Variants of a minibinder against the copper-sensing repressor CsoR

The target is the copper-sensing transcriptional repressor CsoR from Actinomycetes.

Target sequence: MGIEELQAEQRKALNRLKRARGQLNAVIENFENGGECVDVIHQLAAVTSALNRAGFTIVAAAMKNCAFSDEPLTTPEELEKAFTSLA

Starting binder sequence: GLTVDKDKDGDADKAELVMPDGAVSVSAERDDDGDYELTFTDYGPDVDEITFTASKSKVKKLLKYLDPEAREENPALAAIAAVLEAVASA

Here is the predicted structure of the unmutated complex.
């Protein structure tokens, strides 16, 4: 797996994070504008789901890099620590 | 849920888990060389897929990176671990 392919996989994860950031901004705005508690909570749940999906993509990209890269960006120990922090 | 198709000797031919909300899936399927093609799919507005091939021994190494306690608190890690365990258990 070349550097360009690894960067493409990381970009997928970045896009998921950017989407979650946008959703969180919307939650904050709704909350500031006196939005109903139930609606704000439903919006927040969507942010949580988006972050879980970003984490899923990050983990998948890291495993691909660890499995097949001649020039890995992450050591096995660093990968384990990162997985634990998603908890 | 997790589905596993095994051959006659109990080795996994395919393992797949689709998260209950349908947002992501993880799969492993044995290829003609006896290695496993791992696919991680995000079914968001834009479907994204990460695919790579790993030997069974590499799958066991990848599984060691998934702390059991982290799995209990993170559904995405639990899904990955379940598929990798099905492959590694044979």
């Amino acid at each position: 797996m070349g550097i360009e392919e690894l960067q493409a996989e990381q970009r997928k994860a970045l896009n998921r994070l950017k989407r979650a950031r946008g959703q969180l901004n919307a939650v904050i705005e709704n909350f500031e504008n006196g939005g109903e508690c139930v609606d704000v909570i439903h919006q927040l749940a969507a942010v949580t789901s988006a972050l879980n999906r970003a984490g899923f993509t990050i983990v998948a990209a890291a495993m691909k890099n660890c499995a097949f890269s001649d020039e890995p960006l992450t050591t096995p120990e660093e990968l384990e620590k990162a997985f634990t922090s998603l908890a | 849920g997790l589905t596993v198709d095994k051959d006659k000797d109990g080795d996994a031919d395919k393992a797949e888990l689709v998260m209950p909300d349908g947002a992501v899936s993880v799969s492993a399927e044995r290829d003609d060389d006896g290695d496993y093609e791992l696919t991680f799919t995000d079914y968001g507005p834009d479907v994204d897929e990460i695919t790579f091939t790993a030997s069974k021994s590499k799958v066991k190494k990848l599984l060691k990176y998934l702390d059991p306690e982290a799995r209990e608190e993170n559904p995405a890690l639990a899904a990955i671990a379940a598929v990798l365990e099905a492959v590694a258990s044979a």

All structures and effects on binding described here are computed, not measured.

Against the target, the variant with D to P at position 46 is predicted to perform better than the starting design. In this binder loop, D46 forms a salt bridge with target R19 and a backbone hydrogen bond to target R16. Proline keeps only the hydrogen bond, and binder N74 also loses its bond to the backbone of target L86. The contacts do not explain the gain, though proline may stiffen the loop in a useful shape. This variant becomes the running best.

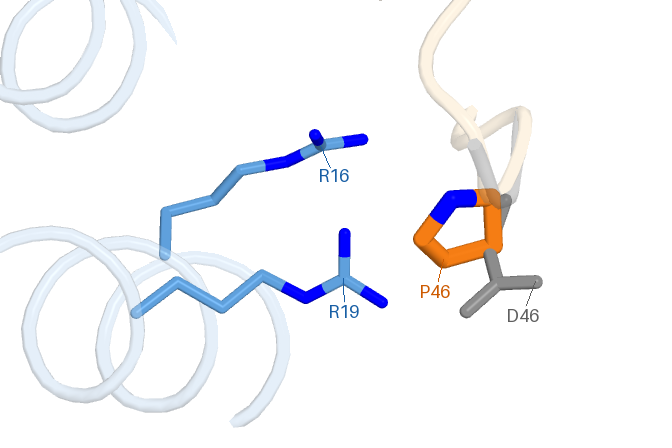
D to P at position 46 with target R16 and R19, showing the old side chain in gray, the new one in orange and target residues in blue. Dashes in these pictures mark polar contacts in a single prediction; the description keeps to bonds found in a majority of the models.

Combining Y to L at position 65 with A to E at position 76 improves predicted binding. In the binder's first helix, L65 retains the tyrosine's contacts with target P76, L79 and F83, though not C66, suggesting that this nonpolar patch needs no aromatic ring. Binder E76, in the third helix, lies against target F56 as alanine did. Binder A70 now touches target T84 and binder N74 regains its hydrogen bond, while binder L77 leaves target L86. Neither replacement can be credited alone, and both are carried forward.

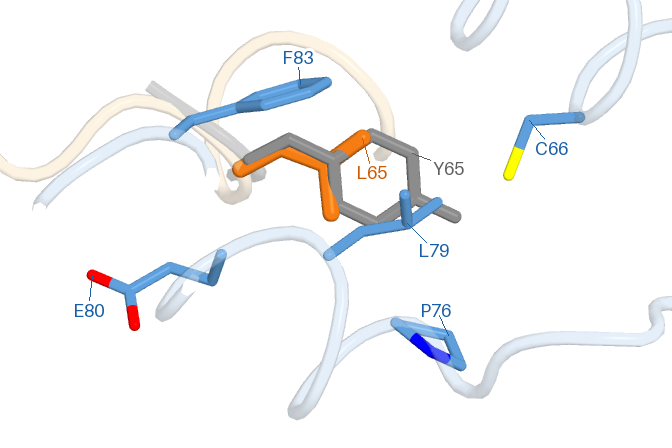
Y to L at position 65, with target C66, P76, L79, E80 and F83.

Introducing G to Y at position 44, T to Y at position 51, F to V at position 52 and I to W at position 80 greatly lowers predicted affinity. No reliable complex is obtained. In the running best, binder G44 and T51 make backbone hydrogen bonds to target R53 and K64, while binder F52 and I80 both meet target M63. Shrinking F52 while enlarging the other three may spoil this fit.

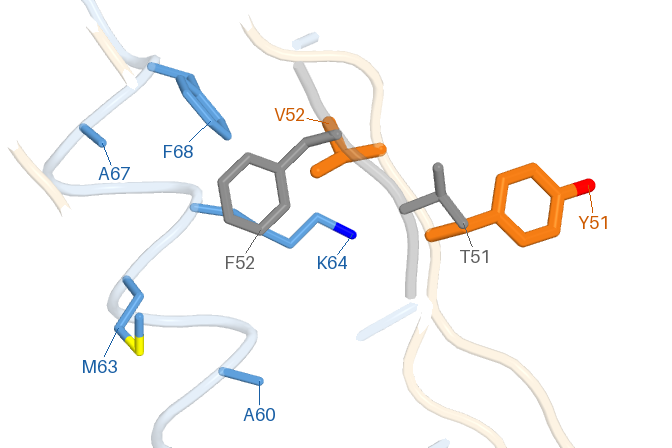
F to V at position 52 and T to Y at position 51, with target A60, M63, K64, A67 and F68.

The variant with F to V at position 40 and L to M at position 62 is predicted to perform far worse than the running best, and its placement on the target is uncertain. Binder F40, on the fourth strand, had covered target F56 and A60, and binder L62 had touched target M63 and C66. Valine may be too short to fill the ring's space, although its effect cannot be separated from that of methionine.

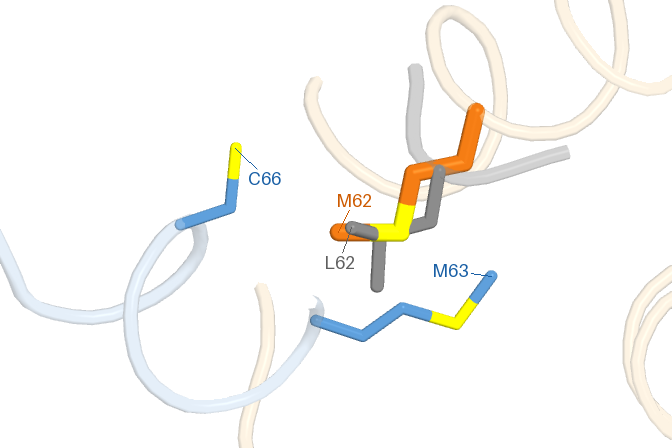
L to M at position 62, overlaid on the earlier design's pose, with target M63 and C66.

Pairing I to M at position 50 with I to V at position 80 sharply weakens predicted binding. Binder M50, on the fifth strand, still meets target E9, A60, A61 and K64, and binder V80 still meets target F56 and M63. However, the backbone hydrogen bond from binder T51 to target K64 disappears. The new side-chain shapes may seat the strand less well despite reaching the same partners.

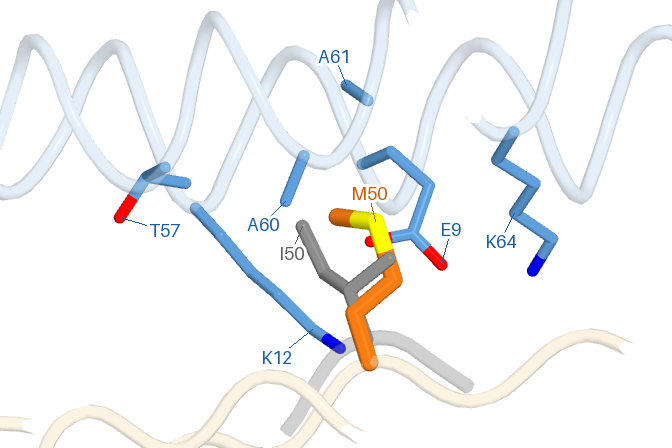
I to M at position 50, with target E9, K12, T57, A60, A61 and K64.

Introducing E to N at position 73 keeps the binder's predicted affinity about the same. Both side chains rest against target A87 from a binder loop, so the negative charge appears to contribute little. The running best is unchanged.

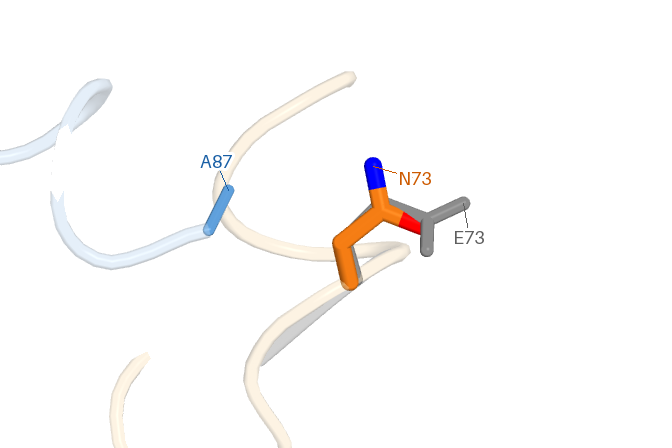
E to N at position 73, with target A87.

Against the target, the variant with I to L at position 50 and L to K at position 77 is computed to perform far worse than the running best. It yields no dependable binding geometry. Leucine moves the branch point of a side chain that had fitted among target E9, A60, A61 and K64, and lysine puts a charge where binder L77 had touched the nonpolar target V59. Either could be responsible.

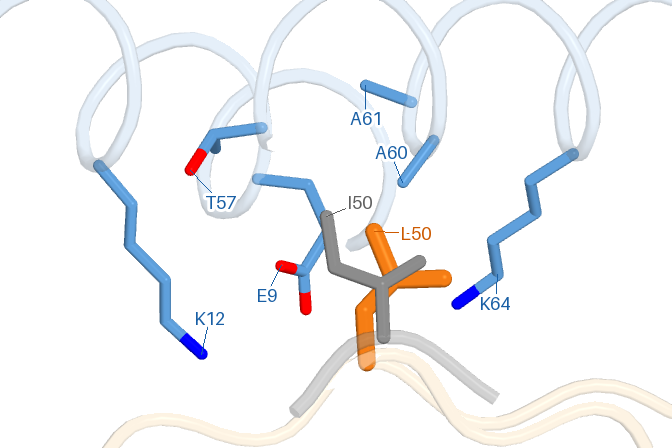
I to L at position 50, with target E9, K12, T57, A60, A61 and K64.

Together, V to Y at position 26, D to Q at position 42, K to Y at position 64 and E to Q at position 76 greatly weaken modelled binding. The new contacts cannot be assigned with confidence. Previously, binder V26 and E76 lay against target F56, binder K64 only grazed target E80, and binder D42 formed salt bridges with target R16 and R53. Neutral glutamine cannot balance those arginines, which is one plausible cost.

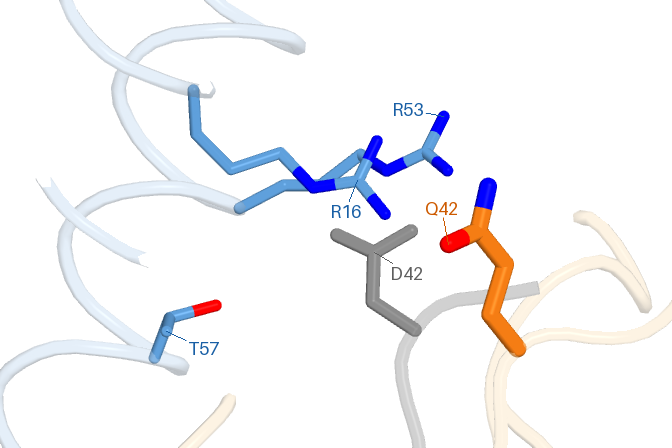
D to Q at position 42, overlaid on the earlier design's pose, with target R16, R53 and T57.

Introducing V to L at position 26, I to L at position 50, A to I at position 70 and N to Y at position 74 lowers expected affinity by a wide margin and leaves the complex poorly defined. Larger side chains may crowd the places where binder V26, A70 and N74 met target F56, T84 and L86, respectively. Leucine at binder position 50 again accompanies a loss, but is not tested alone.

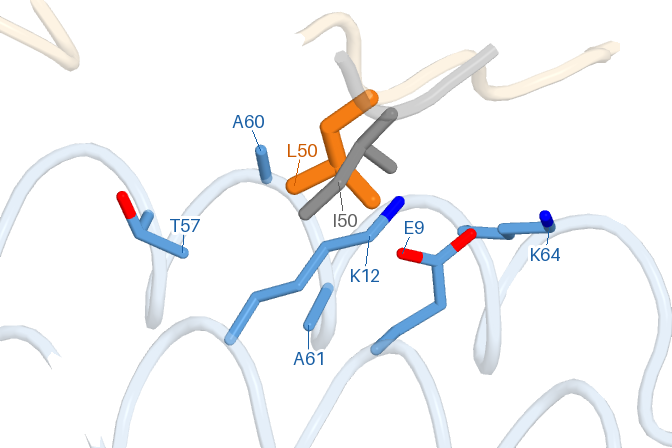
I to L at position 50, overlaid on the earlier design's pose, with target E9, K12, T57, A60, A61 and K64.

The variant with E to K at position 49, F to W at position 52, L to R at position 66 and I to V at position 80 is predicted to perform far worse than the running best. No convincing bound arrangement emerges. Binder F52, L66 and I80 had all touched target M63, so its nonpolar surroundings may suffer from added bulk, a charge and a gap at once. Binder E49 had bonded to target K12 through its backbone, and lysine there might add repulsion.

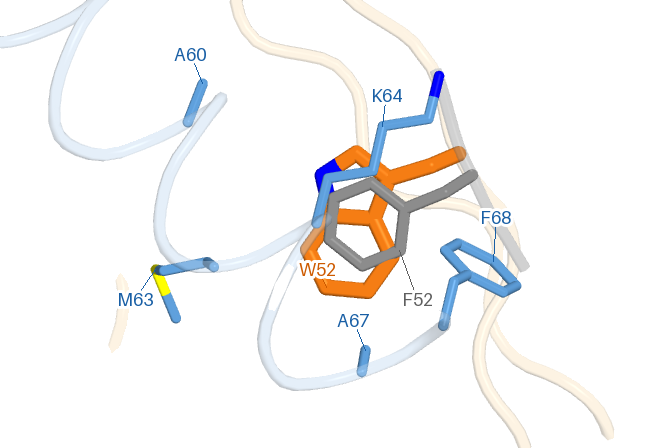
F to W at position 52, with target A60, M63, K64, A67 and F68.

Combining A to G at position 23, D to P at position 67, E to N at position 73 and L to Q at position 77 improves predicted binding. In the binder's loops, G23 trades simple contact with target R53 for a backbone hydrogen bond, and P67 rests against target E80, where aspartate had brought two negative charges close together. In the third helix, binder Q77 gives up the leucine's contact with target V59 to lie against target F83 and hydrogen-bond to its backbone. Binder N73 only brushes target A87. Since that replacement made little difference alone, relief of repulsion and the new hydrogen bonds are likelier explanations, though none is isolated. All four are carried forward.

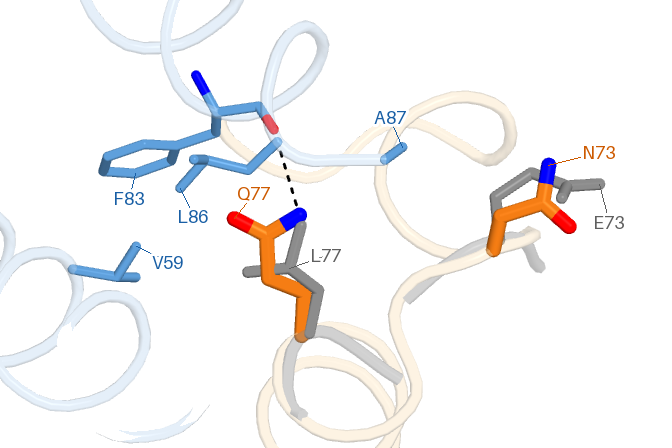
L to Q at position 77 and E to N at position 73, with target V59, F83, L86 and A87.

Introducing D to Q at position 48 leaves computed affinity about level. On the binder's fifth strand, D48 had touched target K12 and formed a salt bridge with target R16. Glutamine touches both and hydrogen-bonds to target N15 and the backbone of target K12, while binder F40 loses contact with target M63. Gains and losses appear to cancel, and the replacement is not kept.

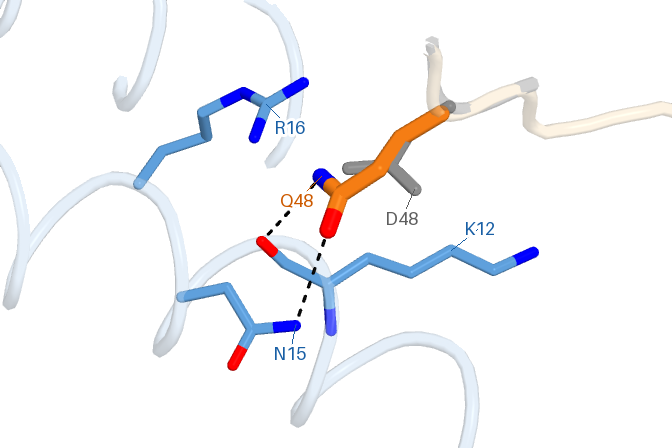
D to Q at position 48, with target K12, N15 and R16.

Against the target, the variant with D to N at position 35 is predicted to perform on par with the running best. Neither residue makes a lasting target contact from this site on the fourth strand, which probably explains why the charge matters little. Binder D35 is retained.

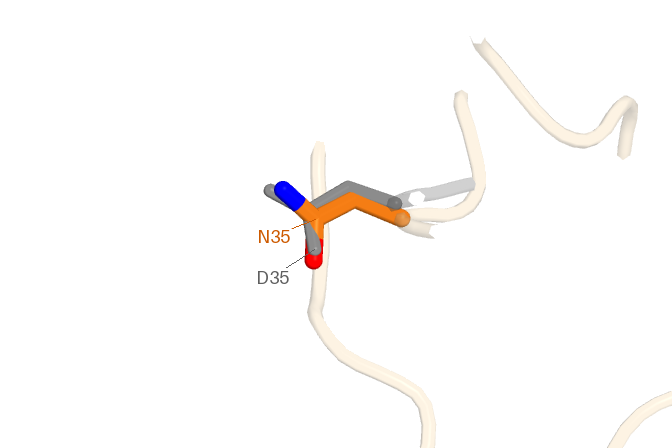
D to N at position 35, with no target residue near enough to be drawn.

Together, V to L at position 24, G to N at position 44, I to V at position 50 and L to K at position 66 strongly weaken predicted binding. The shorter binder V50 no longer reaches target T57 or A61, and binder K66 keeps target M63 but loses F83. Binder L24 and N44 both press against target R53, the backbone bond from position 44 switches to target R16, and binder D42 loses its salt bridge with target R53. New contacts elsewhere, with target N52 and V59, apparently do not make up for these losses.

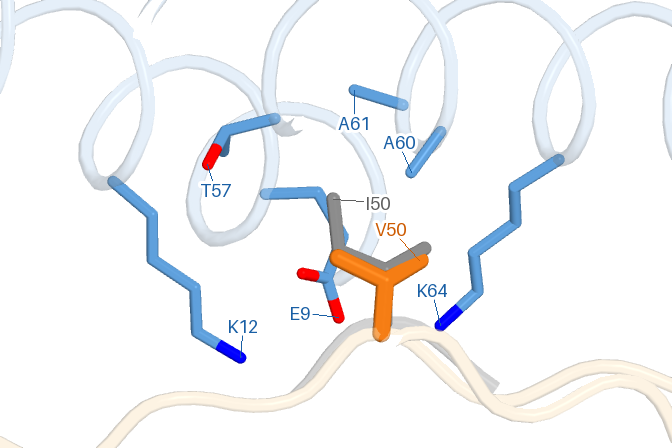
I to V at position 50, with target E9, K12, T57, A60, A61 and K64.

Introducing F to D at position 52 and L to I at position 62 greatly lowers modelled affinity. Binder F52 had spanned target M63, K64, A67 and F68, whereas aspartate reaches only K64. Binder I62 holds target M63 but loses C66. Binder K58 and K61 now touch target F68, but binder N74 loses its hydrogen bond to target L86. A small charged group is probably a poor substitute for the ring on this largely nonpolar surface, though isoleucine may share the cost.

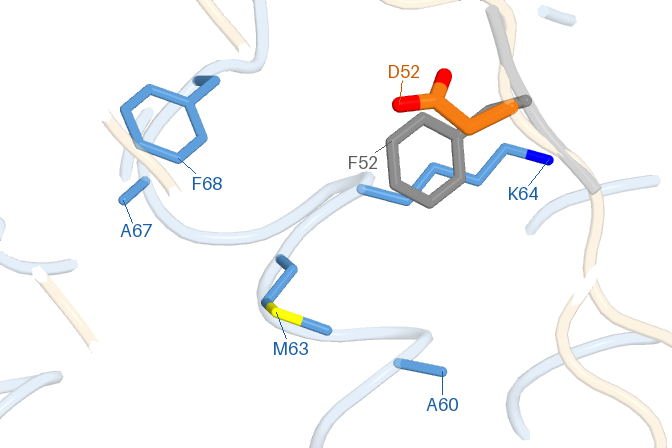
F to D at position 52, with target A60, M63, K64, A67 and F68.

The variant with G to T at position 23, V to K at position 24, I to F at position 50 and L to Y at position 66 is expected to perform far worse than the running best. It cannot be placed reliably on the target. Threonine may disturb the binder loop bonded to target R53, lysine brings charge beside target F56, and the two rings may not fit spaces that held aliphatic side chains.

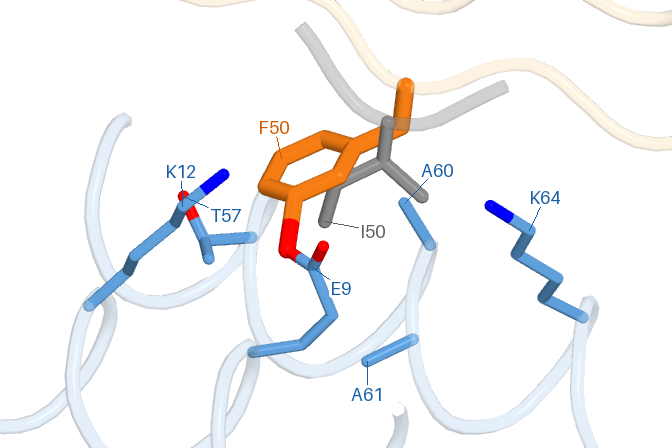
I to F at position 50, with target E9, K12, T57, A60, A61 and K64.

On its own, L to Y at position 66 sharply weakens predicted binding. This binder loop residue still touches target M63 and F83, but hydrogen bonds from binder G44 to target R53 and from binder Q77 to target F83 are lost, as is the contact of binder A70 with target T84. The bulkier ring may push the binder out of position, and could explain much of the preceding variant's loss.

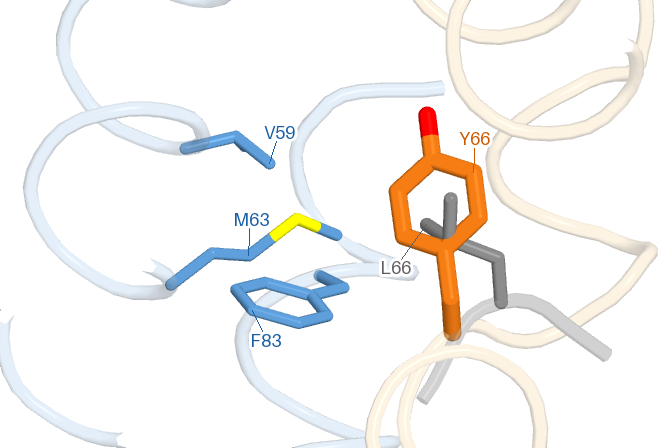
L to Y at position 66, with target V59, M63 and F83.

Introducing N to L at position 73 lowers the binder's predicted affinity. Leucine makes fuller contact with target A87 than asparagine does, so the contacts do not explain the decline. Asparagine is retained.

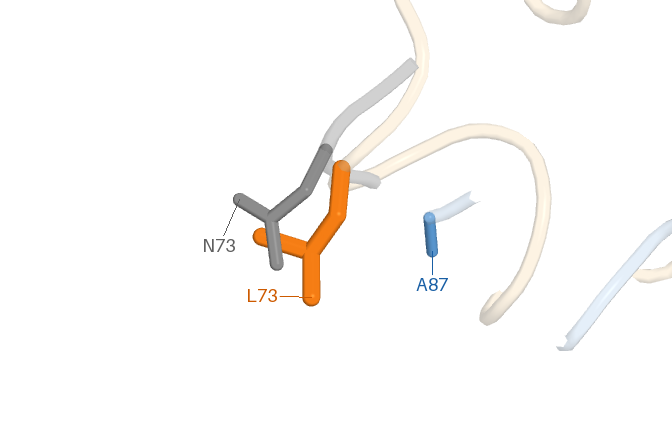
N to L at position 73, with target A87.

Against the target, the variant with D to Y at position 42, G to W at position 44, I to P at position 50 and A to Y at position 70 is predicted to perform far worse than the running best. Its bound structure is uncertain. Binder Y42 lacks the charge that paired with target R16 and R53, and proline is likely to distort the fifth strand. Large rings at binder positions 44 and 70 may also crowd target R53 and T84.

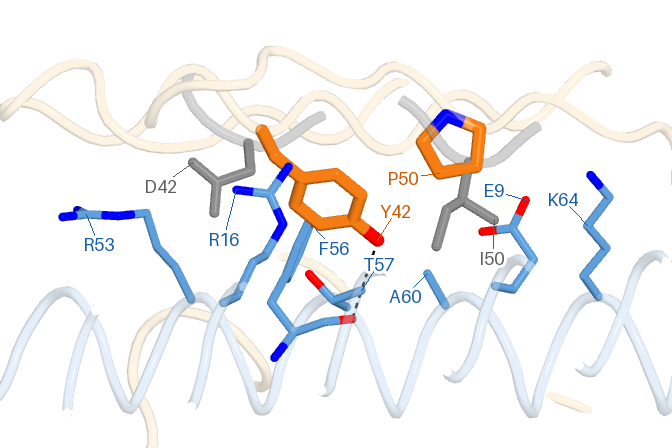
D to Y at position 42 and I to P at position 50, with target E9, R16, R53, F56, T57, A60 and K64.

The overall best design carries A to G at position 23, D to P at position 46, Y to L at position 65, D to P at position 67, E to N at position 73, A to E at position 76 and L to Q at position 77. It is predicted to bind far better than the starting design, with a confidently modelled interface.

Final binder sequence: GLTVDKDKDGDADKAELVMPDGGVSVSAERDDDGDYELTFTDYGPPVDEITFTASKSKVKKLLKLLPPEARENNPEQAAIAAVLEAVASA

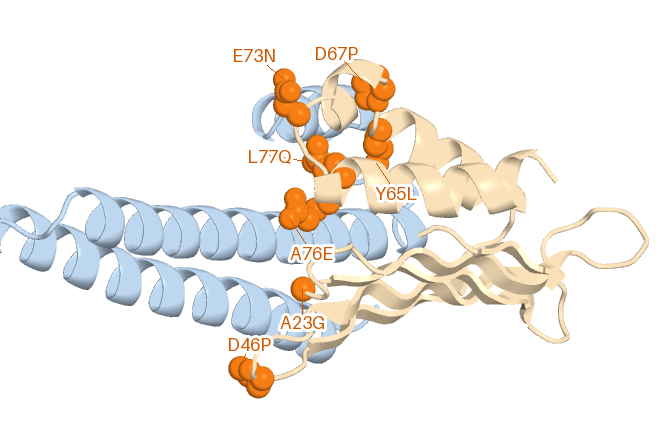
The whole final complex, with the target in pale blue, the binder in pale orange and side chains that differ from the start as orange spheres.

The predictions favor a binder that covers the helical target surface around F56, A60, M63 and F83 with closely fitted nonpolar side chains. On the binder, these are valine at positions 24 and 26, phenylalanine at 40 and 52, isoleucine at 50 and 80, and leucine at 62, 65, 66 and 84. The evidence is most direct at position 66, where tyrosine alone is very costly. Every variant that alters binder I50, F52 or I80 also fares far worse, although each carries other replacements.

Around this core, the predictions favor an acidic residue at binder position 42 facing target R16 and R53, and intact backbone hydrogen bonds from binder positions 23, 44, 46, 49 and 51. Proline suits position 46, and proline at 67 and glutamine at 77 are favored as part of a combination. Positions 35, 48 and 73 tolerate an amide in place of an acid, though leucine at 73 is disfavored. The predictions argue against adding bulk or charge to the core, shortening its side chains and, more tentatively, placing a negative charge beside target E80.